The binder covers a patch of β-strands and connecting loops on an HTH LytTR-type domain-containing protein from Streptococcus. The strands expose valine, leucine and aromatic side chains, and charged and polar residues border them. The binder is a 65-residue miniprotein that meets this surface with two helices.

The target sequence is: MQLDIKTVVKKIAFDILILQKERVSVKLKLEKIKNGDEEVIIRYKKMNSTIEEIVNLTSRQKEKLLAKGEKGNTFLWLDDILYCERVDGLVFAYTKNKVYQIFHSLRDLEASYYRLGYVRCSKSMIVNIYKIHYFNSEPYGRIRATMENKEEIIISRKYANRIRTILQERGQDEE

The starting binder sequence is: MTERERLFRRLIAAAFRRFLRAMADFEREQARSGDPASPEERERFQRGQIIEFRQGVREARERYR

Computed backbone of the complex, before any changes:
Amino acid sequence: MQLDIKTVVKKIAFDILILQKERVSVKLKLEKIKNGDEEVIIRYKKMNSTIEEIVNLTSRQKEKLLAKGEKGNTFLWLDDILYCERVDGLVFAYTKNKVYQIFHSLRDLEASYYRLGYVRCSKSMIVNIYKIHYFNSEPYGRIRATMENKEEIIISRKYANRIRTILQERGQDEE
Amino acid sequence: MTERERLFRRLIAAAFRRFLRAMADFEREQARSGDPASPEERERFQRGQIIEFRQGVREARERYR
């Protein structure tokens, strides 16, 4: 499954707004092509975390996991996963509108795919931080994260400081 | 692994199998239908099944953990 160009454009536009908030002048150029491979070209003076995020978004298109779904065994793109939940030794990956069983532990997911945004958010959950649409503070030091598909997950107190720091470095604000 | 843990895992696996069956049945009905669901109706069904699965997991957790 290729990355949806509309989704990539929306995420890049968000990152450009972050750069503009920091008074960095950045232009967006879109070109429709008839033939050939789609590409993203980044021209930059100094590497920063926002540009690294764009690079990571484009590279995520090439990573997938063996999963069990409605049609049997299949491959699930890492960019399609919103979050994963461990339930008593079973791990379920949640996409926009489907659930798959996957065979990675949460520890393996974090170790292998941290650069792709996979961050532990509780004892039993790992979230793709690039799939968080916005977030709000909750009582007892927790964070309520609203995913791109409008589902909400709770980031527990133990993990909240790290995730809040990551989200603030990316310029995502509390609602 | 205790018998309680073994039972809990079987309940979760059953909930997932139920989810997979519901999704597969829906797709089979859509393939046969002369009036298939709109994109919006399909998404609503799929999201409902995810919610049901998550609810089943929560209920099992409260009962056995």
């Amino acid at each position: 499954m290729q990355l949806d160009i509309k989704t990539v454009v929306k995420k890049i536009a968000f990152d450009i707004l972050i750069l503009q908030k920091e008074r960095v002048s950045v232009k967006l150029k879109l070109e429709k092509i008839k033939n050939g491979d789609e590409e993203v070209i980044i021209r930059y003076k100094k590497m920063n975390s926002t540009i690294e995020e764009i690079v990571n978004l484009t590279s995520r298109q090439k990573e997938k996991l063996l999963a069990k779904g409605e049609k049997g065994n299949t491959f699930l793109w890492l960019d399609d996963i919103l979050y994963c939940e461990r339930v008593d030794g079973l791990v379920f990956a949640y996409t926009k509108n489907k659930v798959y069983q996957i065979f990675h532990s949460l520890r393996d997911l974090e170790a292998s795919y941290y650069r792709l945004g996979y961050v532990r958010c509780s004892k039993s959950m790992i979230v793709n931080i690039y799939k968080i649409h916005y977030f709000n503070s909750e009582p007892y030091g927790r964070i309520r994260a609203t995913m791109e598909n409008k589902e909400e997950i709770i980031i527990s107190r133990k993990y909240a400081n790290r995730i809040r720091t990551i989200l603030q470095e990316r310029g995502q604000d509390e609602e | 692994m205790t018998e309680r843990e073994r039972l809990f895992r079987r309940l979760i696996a059953a909930a997932f199998r139920r989810f997979l069956r519901a999704m597969a049945d829906f797709e089979r009905e859509q393939a046969r239908s002369g009036d298939p669901a709109s994109p919006e109706e399909r998404e609503r069904f799929q999201r409902g099944q995810i919610i049901e699965f998550r609810q089943g997991v929560r209920e099992a957790r409260e009962r056995y953990r």

All structures here are computed, and every statement about binding is a prediction drawn from a modeled interface rather than a measurement. In each round, substitutions are made in the best design so far, called the template, and the variant is compared with it.

At the start, I12 and F16 of the binder's first helix and I50, F53 and V57 of its second lie over a nonpolar patch that includes target V87, L90, F92, Y94 and V99. Binder R9 and R61 form salt bridges with target D88 and E85, respectively.

The first round makes F19Y in helix 1, where the phenylalanine rests against target K98 and V99. The substitution is predicted to boost binding greatly, and the variant becomes the template. The tyrosine stays against V99 and forms a hydrogen bond to its backbone. Elsewhere, binder R54 gains a salt bridge with target E151, and binder E27 is no longer close to the like charge of target E70. The added hydroxyl probably helps by satisfying an exposed backbone group while the ring continues to cover nonpolar surface.

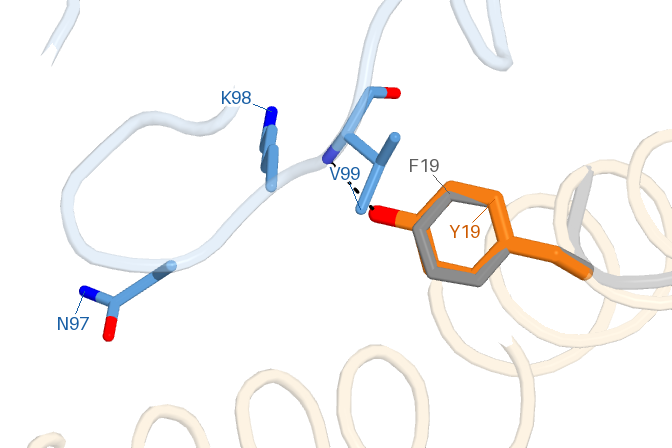
F19Y beside target N97, K98 and V99, with the old side chain in gray, the new one in orange and target residues in blue. Only one of the repeated predictions is pictured each time, with dashes for its possible hydrogen bonds; some don't hold up in repeat predictions, and the text doesn't count them.

In helix 2, R54K replaces an arginine that lies against target Y94 and pairs with E151. This variant is predicted to bind more tightly and is carried forward. The lysine retains both interactions and adds a hydrogen bond to target Y83, a contact the arginine makes in the starting design but lacks in the template. Its compact charged tip may reach Y83 and E151 together more easily.

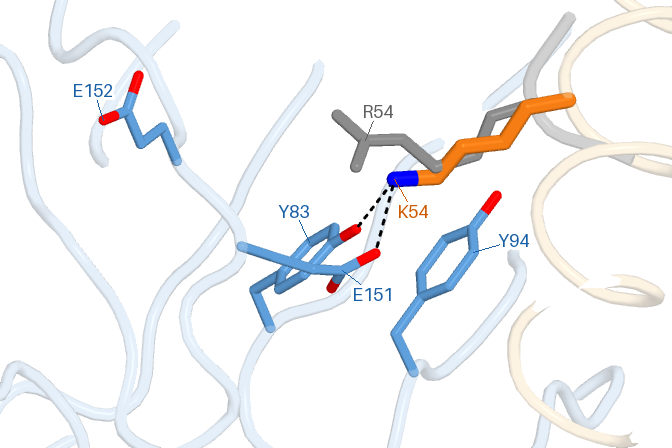
R54K with target Y83, Y94, E151 and E152.

A13L enlarges a helix 1 residue that has no consistent contact with the target. Predicted binding is essentially unchanged, so the template keeps its alanine. The leucine reaches target L90, and a salt bridge appears between binder E43 and target K96, but these additions seem too minor to matter here.

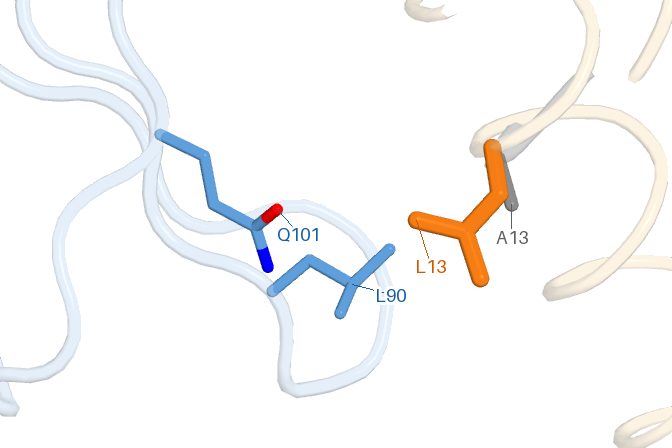
A13L near target L90 and Q101.

Binder R9, in helix 1, forms a salt bridge with target D88, hydrogen bonds to the backbone of that same loop residue and leans on L90. The substitution R9L is predicted to be severely damaging and is not kept. Leucine still touches D88 and L90 but makes neither polar interaction, which suggests that nonpolar contact is a poor replacement at this acidic loop.

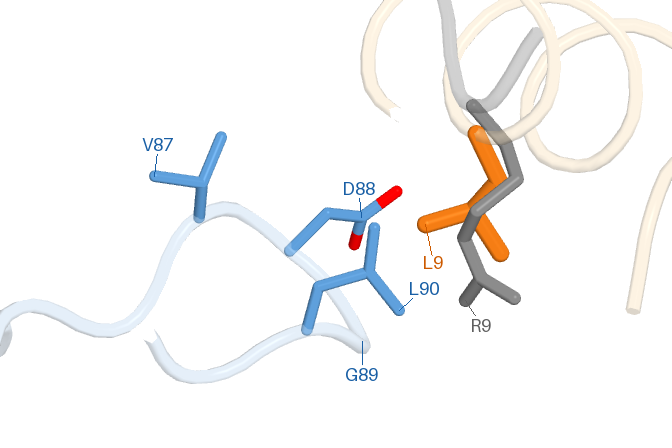
R9L with target V87, D88, G89 and L90.

The next round, I51A, shortens a helix 2 side chain that does not steadily engage the target. It is predicted to be tolerated, with no gain, and the template stands. The alanine is equally uninvolved, as suits a position outside the interface, although the salt bridge from binder E43 to target K96 appears again.

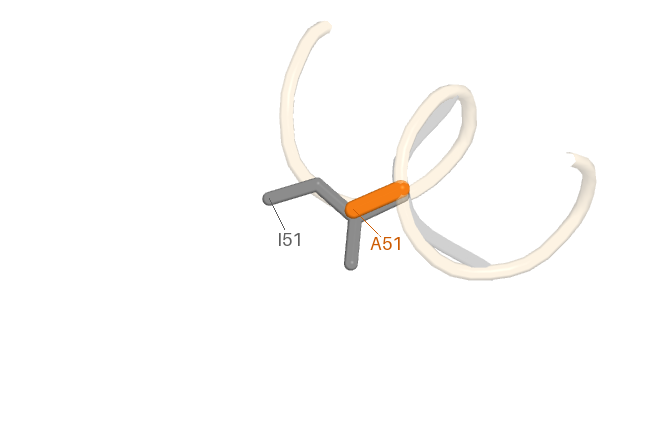
I51A, with no target residue near enough to be drawn.

E27S removes a negative charge from helix 1, at a position with no lasting target contact in the template. The variant is predicted to bind about as well and is set aside. The serine forms a hydrogen bond with target E70, while binder R47 loses one to the backbone of target N149, so gain and loss may cancel.

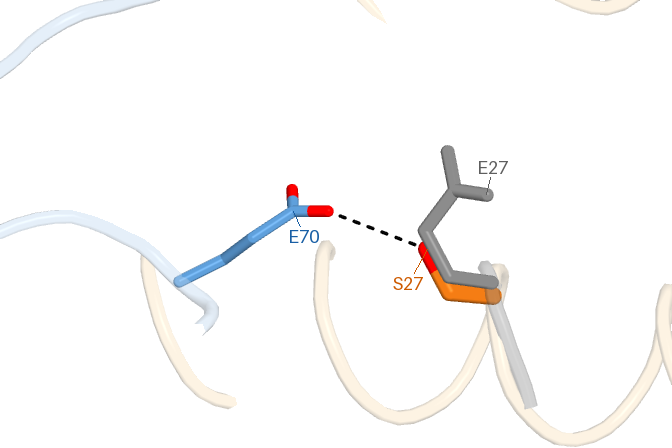
E27S and target E70.

In helix 2, E43Q exchanges a glutamate that rests on target N97 for its neutral amide. The predicted effect is negligible, and the glutamate stays. Glutamine only grazes target K96 and N97, implying that close contact here contributes little.

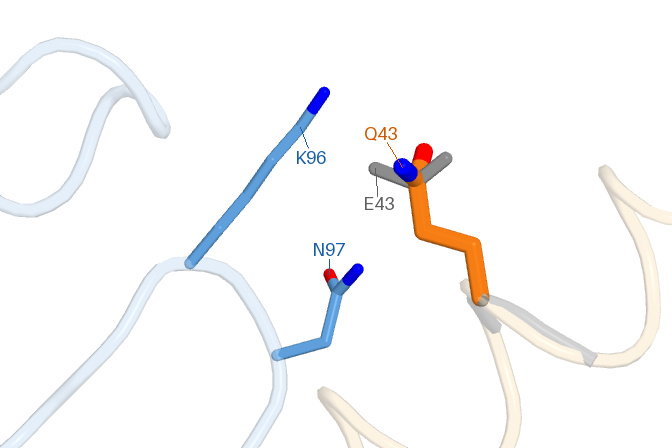
E43Q beside target K96 and N97.

M23L puts a branched side chain in place of the helix 1 methionine that lies against target E70 and K98. The substitution is predicted to be neutral and is not adopted. Leucine keeps the contact with E70 but not with K98, and binder E43 pairs with target K96. The longer reach of methionine appears dispensable.

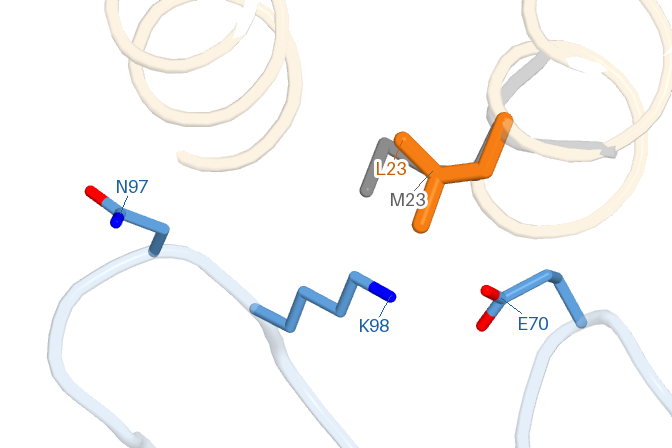
M23L with target E70, N97 and K98.

R9M returns to the arginine that holds the side chain and backbone of target D88 and touches L90. It is predicted to diminish binding sharply, and the arginine is retained. Methionine makes only glancing contact with D88 and L90. Since this long, flexible side chain fares poorly just as leucine does, the missing polar bonds are the likely cause in both cases.

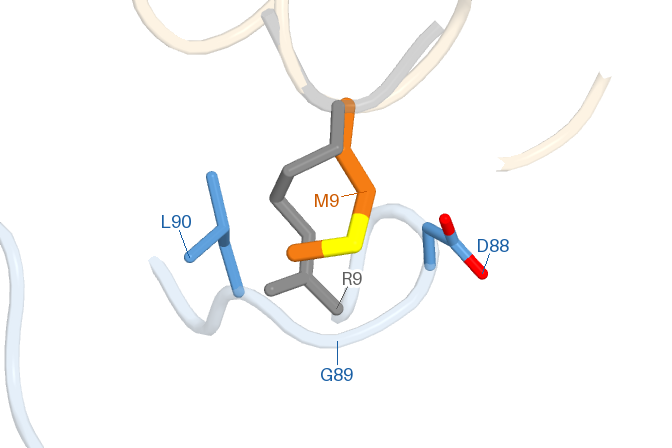
R9M near target D88, G89 and L90.

R10E, L11A and A13L are made together in helix 1, where none of the three original residues has a stable target contact. The combination is predicted to be advantageous and becomes the template. L13 settles against target L90, while E10 and A11 remain out of contact. Because A13L alone has no clear effect, the contacts do not explain the gain. Altered charge or helix behavior might contribute, but no single substitution can be credited.

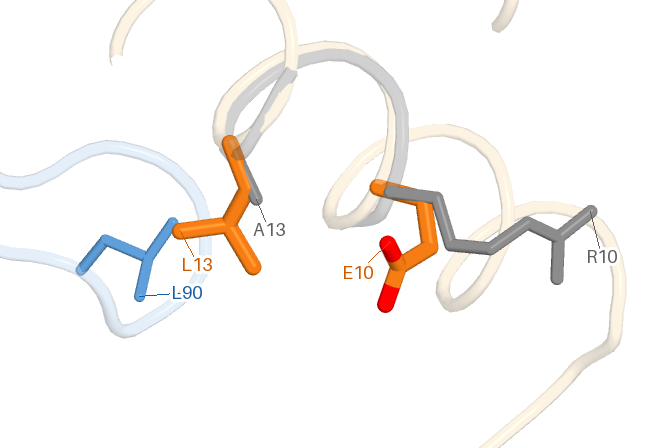
A13L and R10E, shown with target L90.

The following round combines E43R, Q46Y and R47Q in helix 2. In the template, binder E43 pairs with target K96, both E43 and Q46 touch target N97, and R47 hydrogen bonds to the backbone of target N149. The set is predicted to be tolerated without benefit, leaving the template as it is. R43 now sits near the like charge of K96, Y46 maintains the contact with N97, and Q47 only brushes N149. The lost polar bonds may be worth little, though compensation by the tyrosine cannot be excluded.

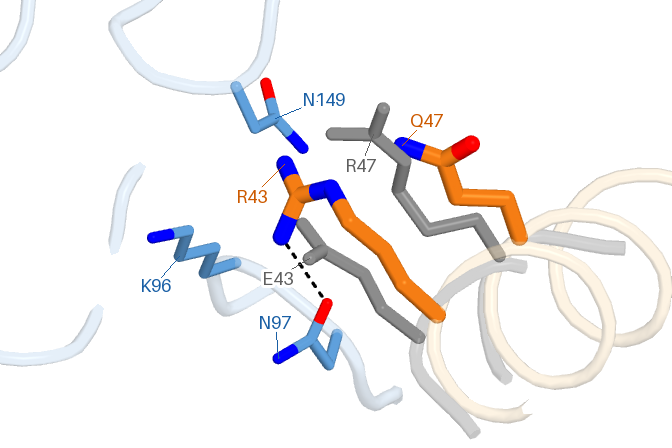
R47Q and E43R with target K96, N97 and N149.

Y19W replaces the binder tyrosine that covers target V99 and bonds to its backbone. The variant is predicted to bind more weakly, so tyrosine remains. Tryptophan lies against target K98 and V99 without the hydrogen bond, and binder L20 and M23 lose their contacts with target K68 and K98, respectively. With both phenylalanine and tryptophan ranking below tyrosine, a well-placed hydroxyl seems to count for more than ring size.

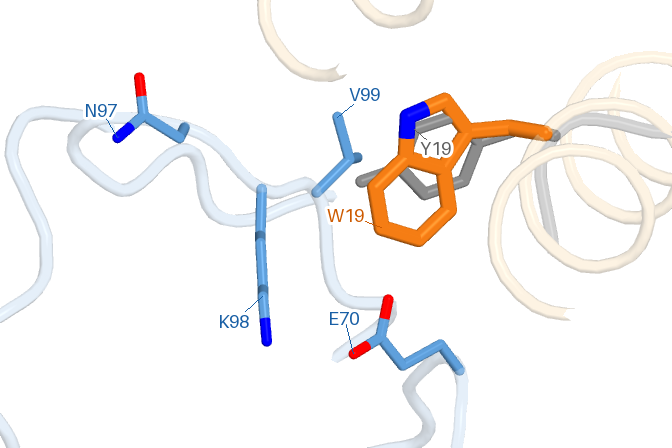
Y19W among target E70, N97, K98 and V99.

A24E introduces an acid at a helix 1 position where alanine scarcely reaches target E70. Binding is predicted to stay much the same, and the substitution is not taken up. The glutamate has equally slight contact with E70, and probably avoids repulsion by remaining in solvent.

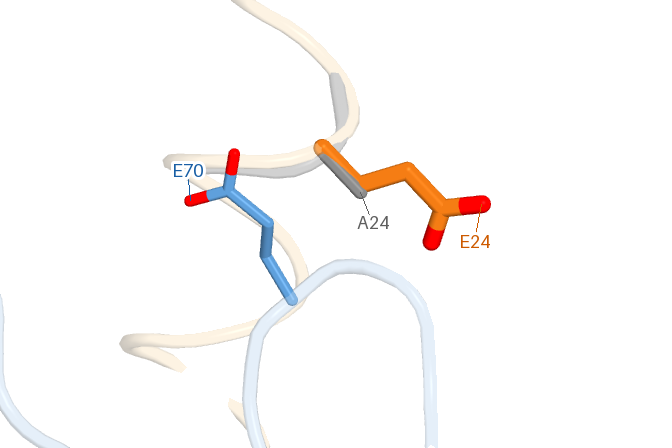
A24E and target E70.

Binder L20, in helix 1, lies across target K68, G69 and E70. Trimming it with L20A is predicted to be tolerated, though it does not displace the template. Alanine only skims G69 and E70, binder E27 comes close to the like charge of E70, and binder R47 loses its bond to target N149. That these changes cost so little suggests that this loop is a secondary part of the site.

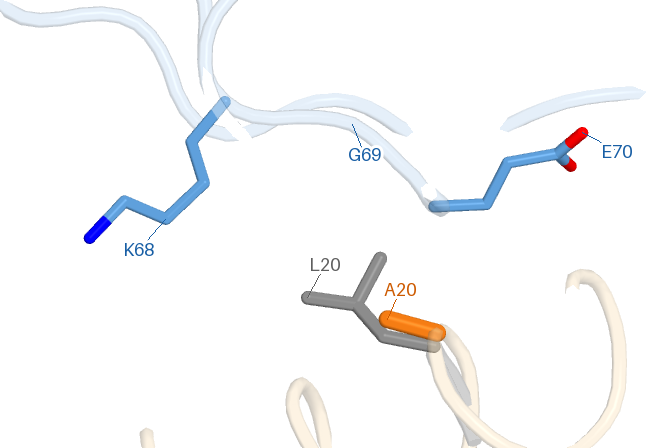
L20A with target K68, G69 and E70.

L20I changes the branching of the same leucine over target K68, G69 and E70. No appreciable change in binding is predicted, and leucine is kept. Isoleucine contacts G69 and E70 but not K68, consistent with a position that makes few demands on shape.

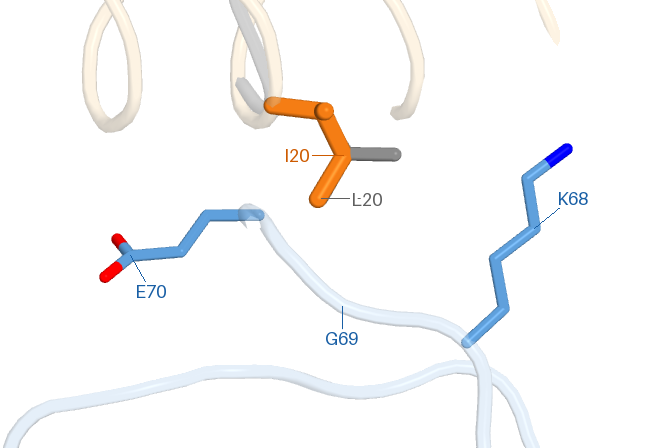
L20I beside target K68, G69 and E70.

R9H, L20Q and A24Y together alter the arginine bonded to target D88, the leucine over target K68 to E70, and the alanine at the fringe of E70. This variant is predicted to bind about as tightly as the template, which stays in place. Histidine hydrogen bonds to both the side chain and backbone of D88 and still touches target L90. Q20 bonds to the backbone of target G69 and rests on E70, Y24 reaches target K71, and binder F8 loses contact with target V87. Histidine may preserve the polar grip that leucine and methionine cannot, but the other two substitutions could be offsetting a loss.

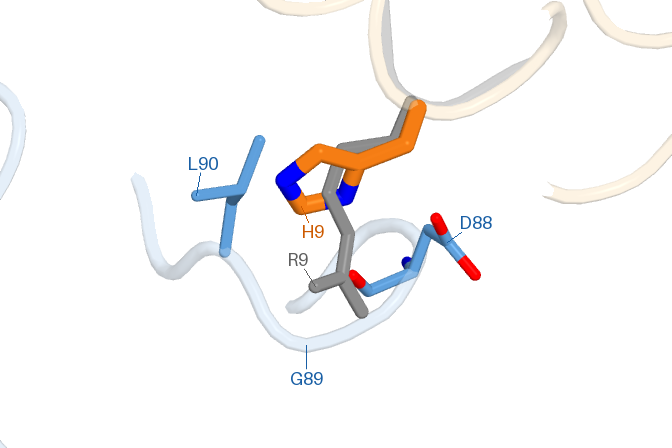
R9H with target D88, G89 and L90.

I12L modifies a helix 1 residue seated on target V87, L90 and F92. The prediction is for equivalent binding, and isoleucine stays. Leucine holds V87 and L90 but gives up F92, while binder R47 gains a hydrogen bond to the backbone of target K96. Either aliphatic shape apparently covers this patch adequately.

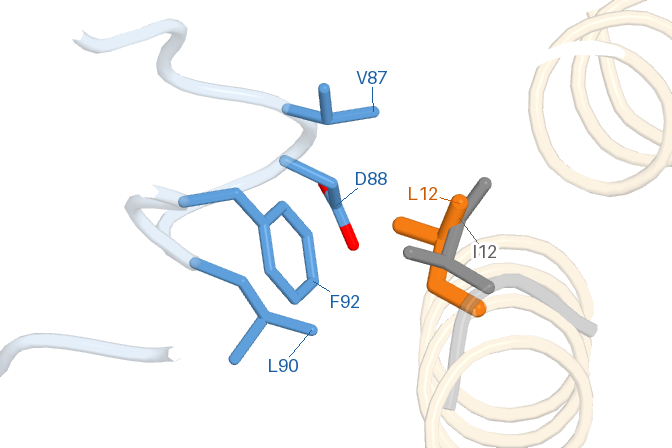
I12L with target V87, D88, L90 and F92.

E43R, made alone, reverses the charge of the binder glutamate that pairs with target K96 and touches N97. It is predicted to be tolerated without improving on the template. The arginine loses the salt bridge and makes only faint contact with N97. As with E43Q, the result suggests that the charge at this position matters little.

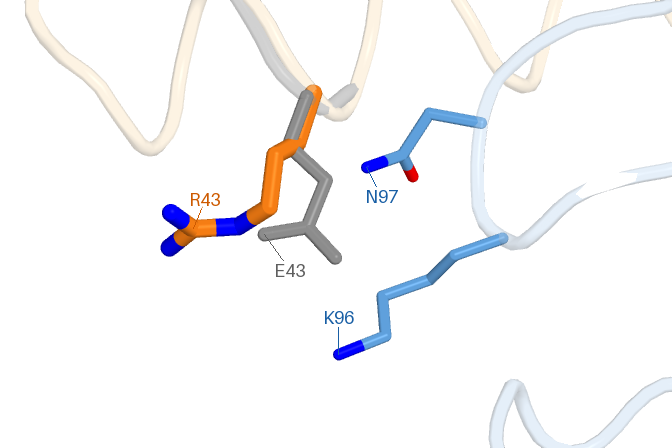
E43R near target K96 and N97.

The best design overall is the template carrying R10E, L11A, A13L, F19Y and R54K. It is predicted to bind far more tightly than the starting design, and its interface is modeled with confidence.

Its sequence is: MTERERLFREAILAAFRRYLRAMADFEREQARSGDPASPEERERFQRGQIIEFKQGVREARERYR

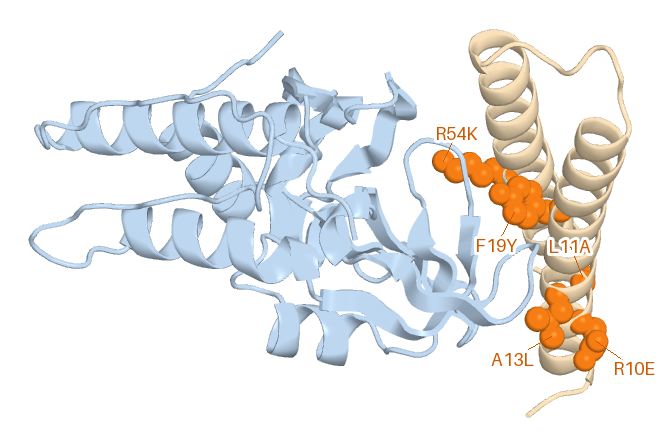
The final complex, with the target in pale blue, the binder in pale orange and the side chains that differ from the start as orange spheres.

Against this target, the predictions favor a nonpolar core flanked by a few precisely placed polar groups. Binder I12, L13, F16, I50, F53 and V57 cover target V87, L90, F92, Y94 and V99 with aliphatic and aromatic side chains, although only positions 12 and 13 of this set are varied. The clearest preferences are for tyrosine at position 19, which bonds to the backbone of target V99, and for a hydrogen bond donor at position 9 that engages both the side chain and backbone of target D88. Arginine fills that role, and histidine may do so, though it is seen only alongside other substitutions. Lysine is favored over arginine at position 54, where it joins target Y83, Y94 and E151. Binder R61 keeps its salt bridge with target E85, but its contribution is untested.

The predictions argue against nonpolar side chains at binder position 9 and against aromatic rings without the hydroxyl at position 19. Binder positions 20, 23, 24, 27, 43 and 51 accept the substitutions tried, as do 46 and 47 within a combined change, and adding or removing a contact with the target loops around E70 and K96 has little effect on predicted binding.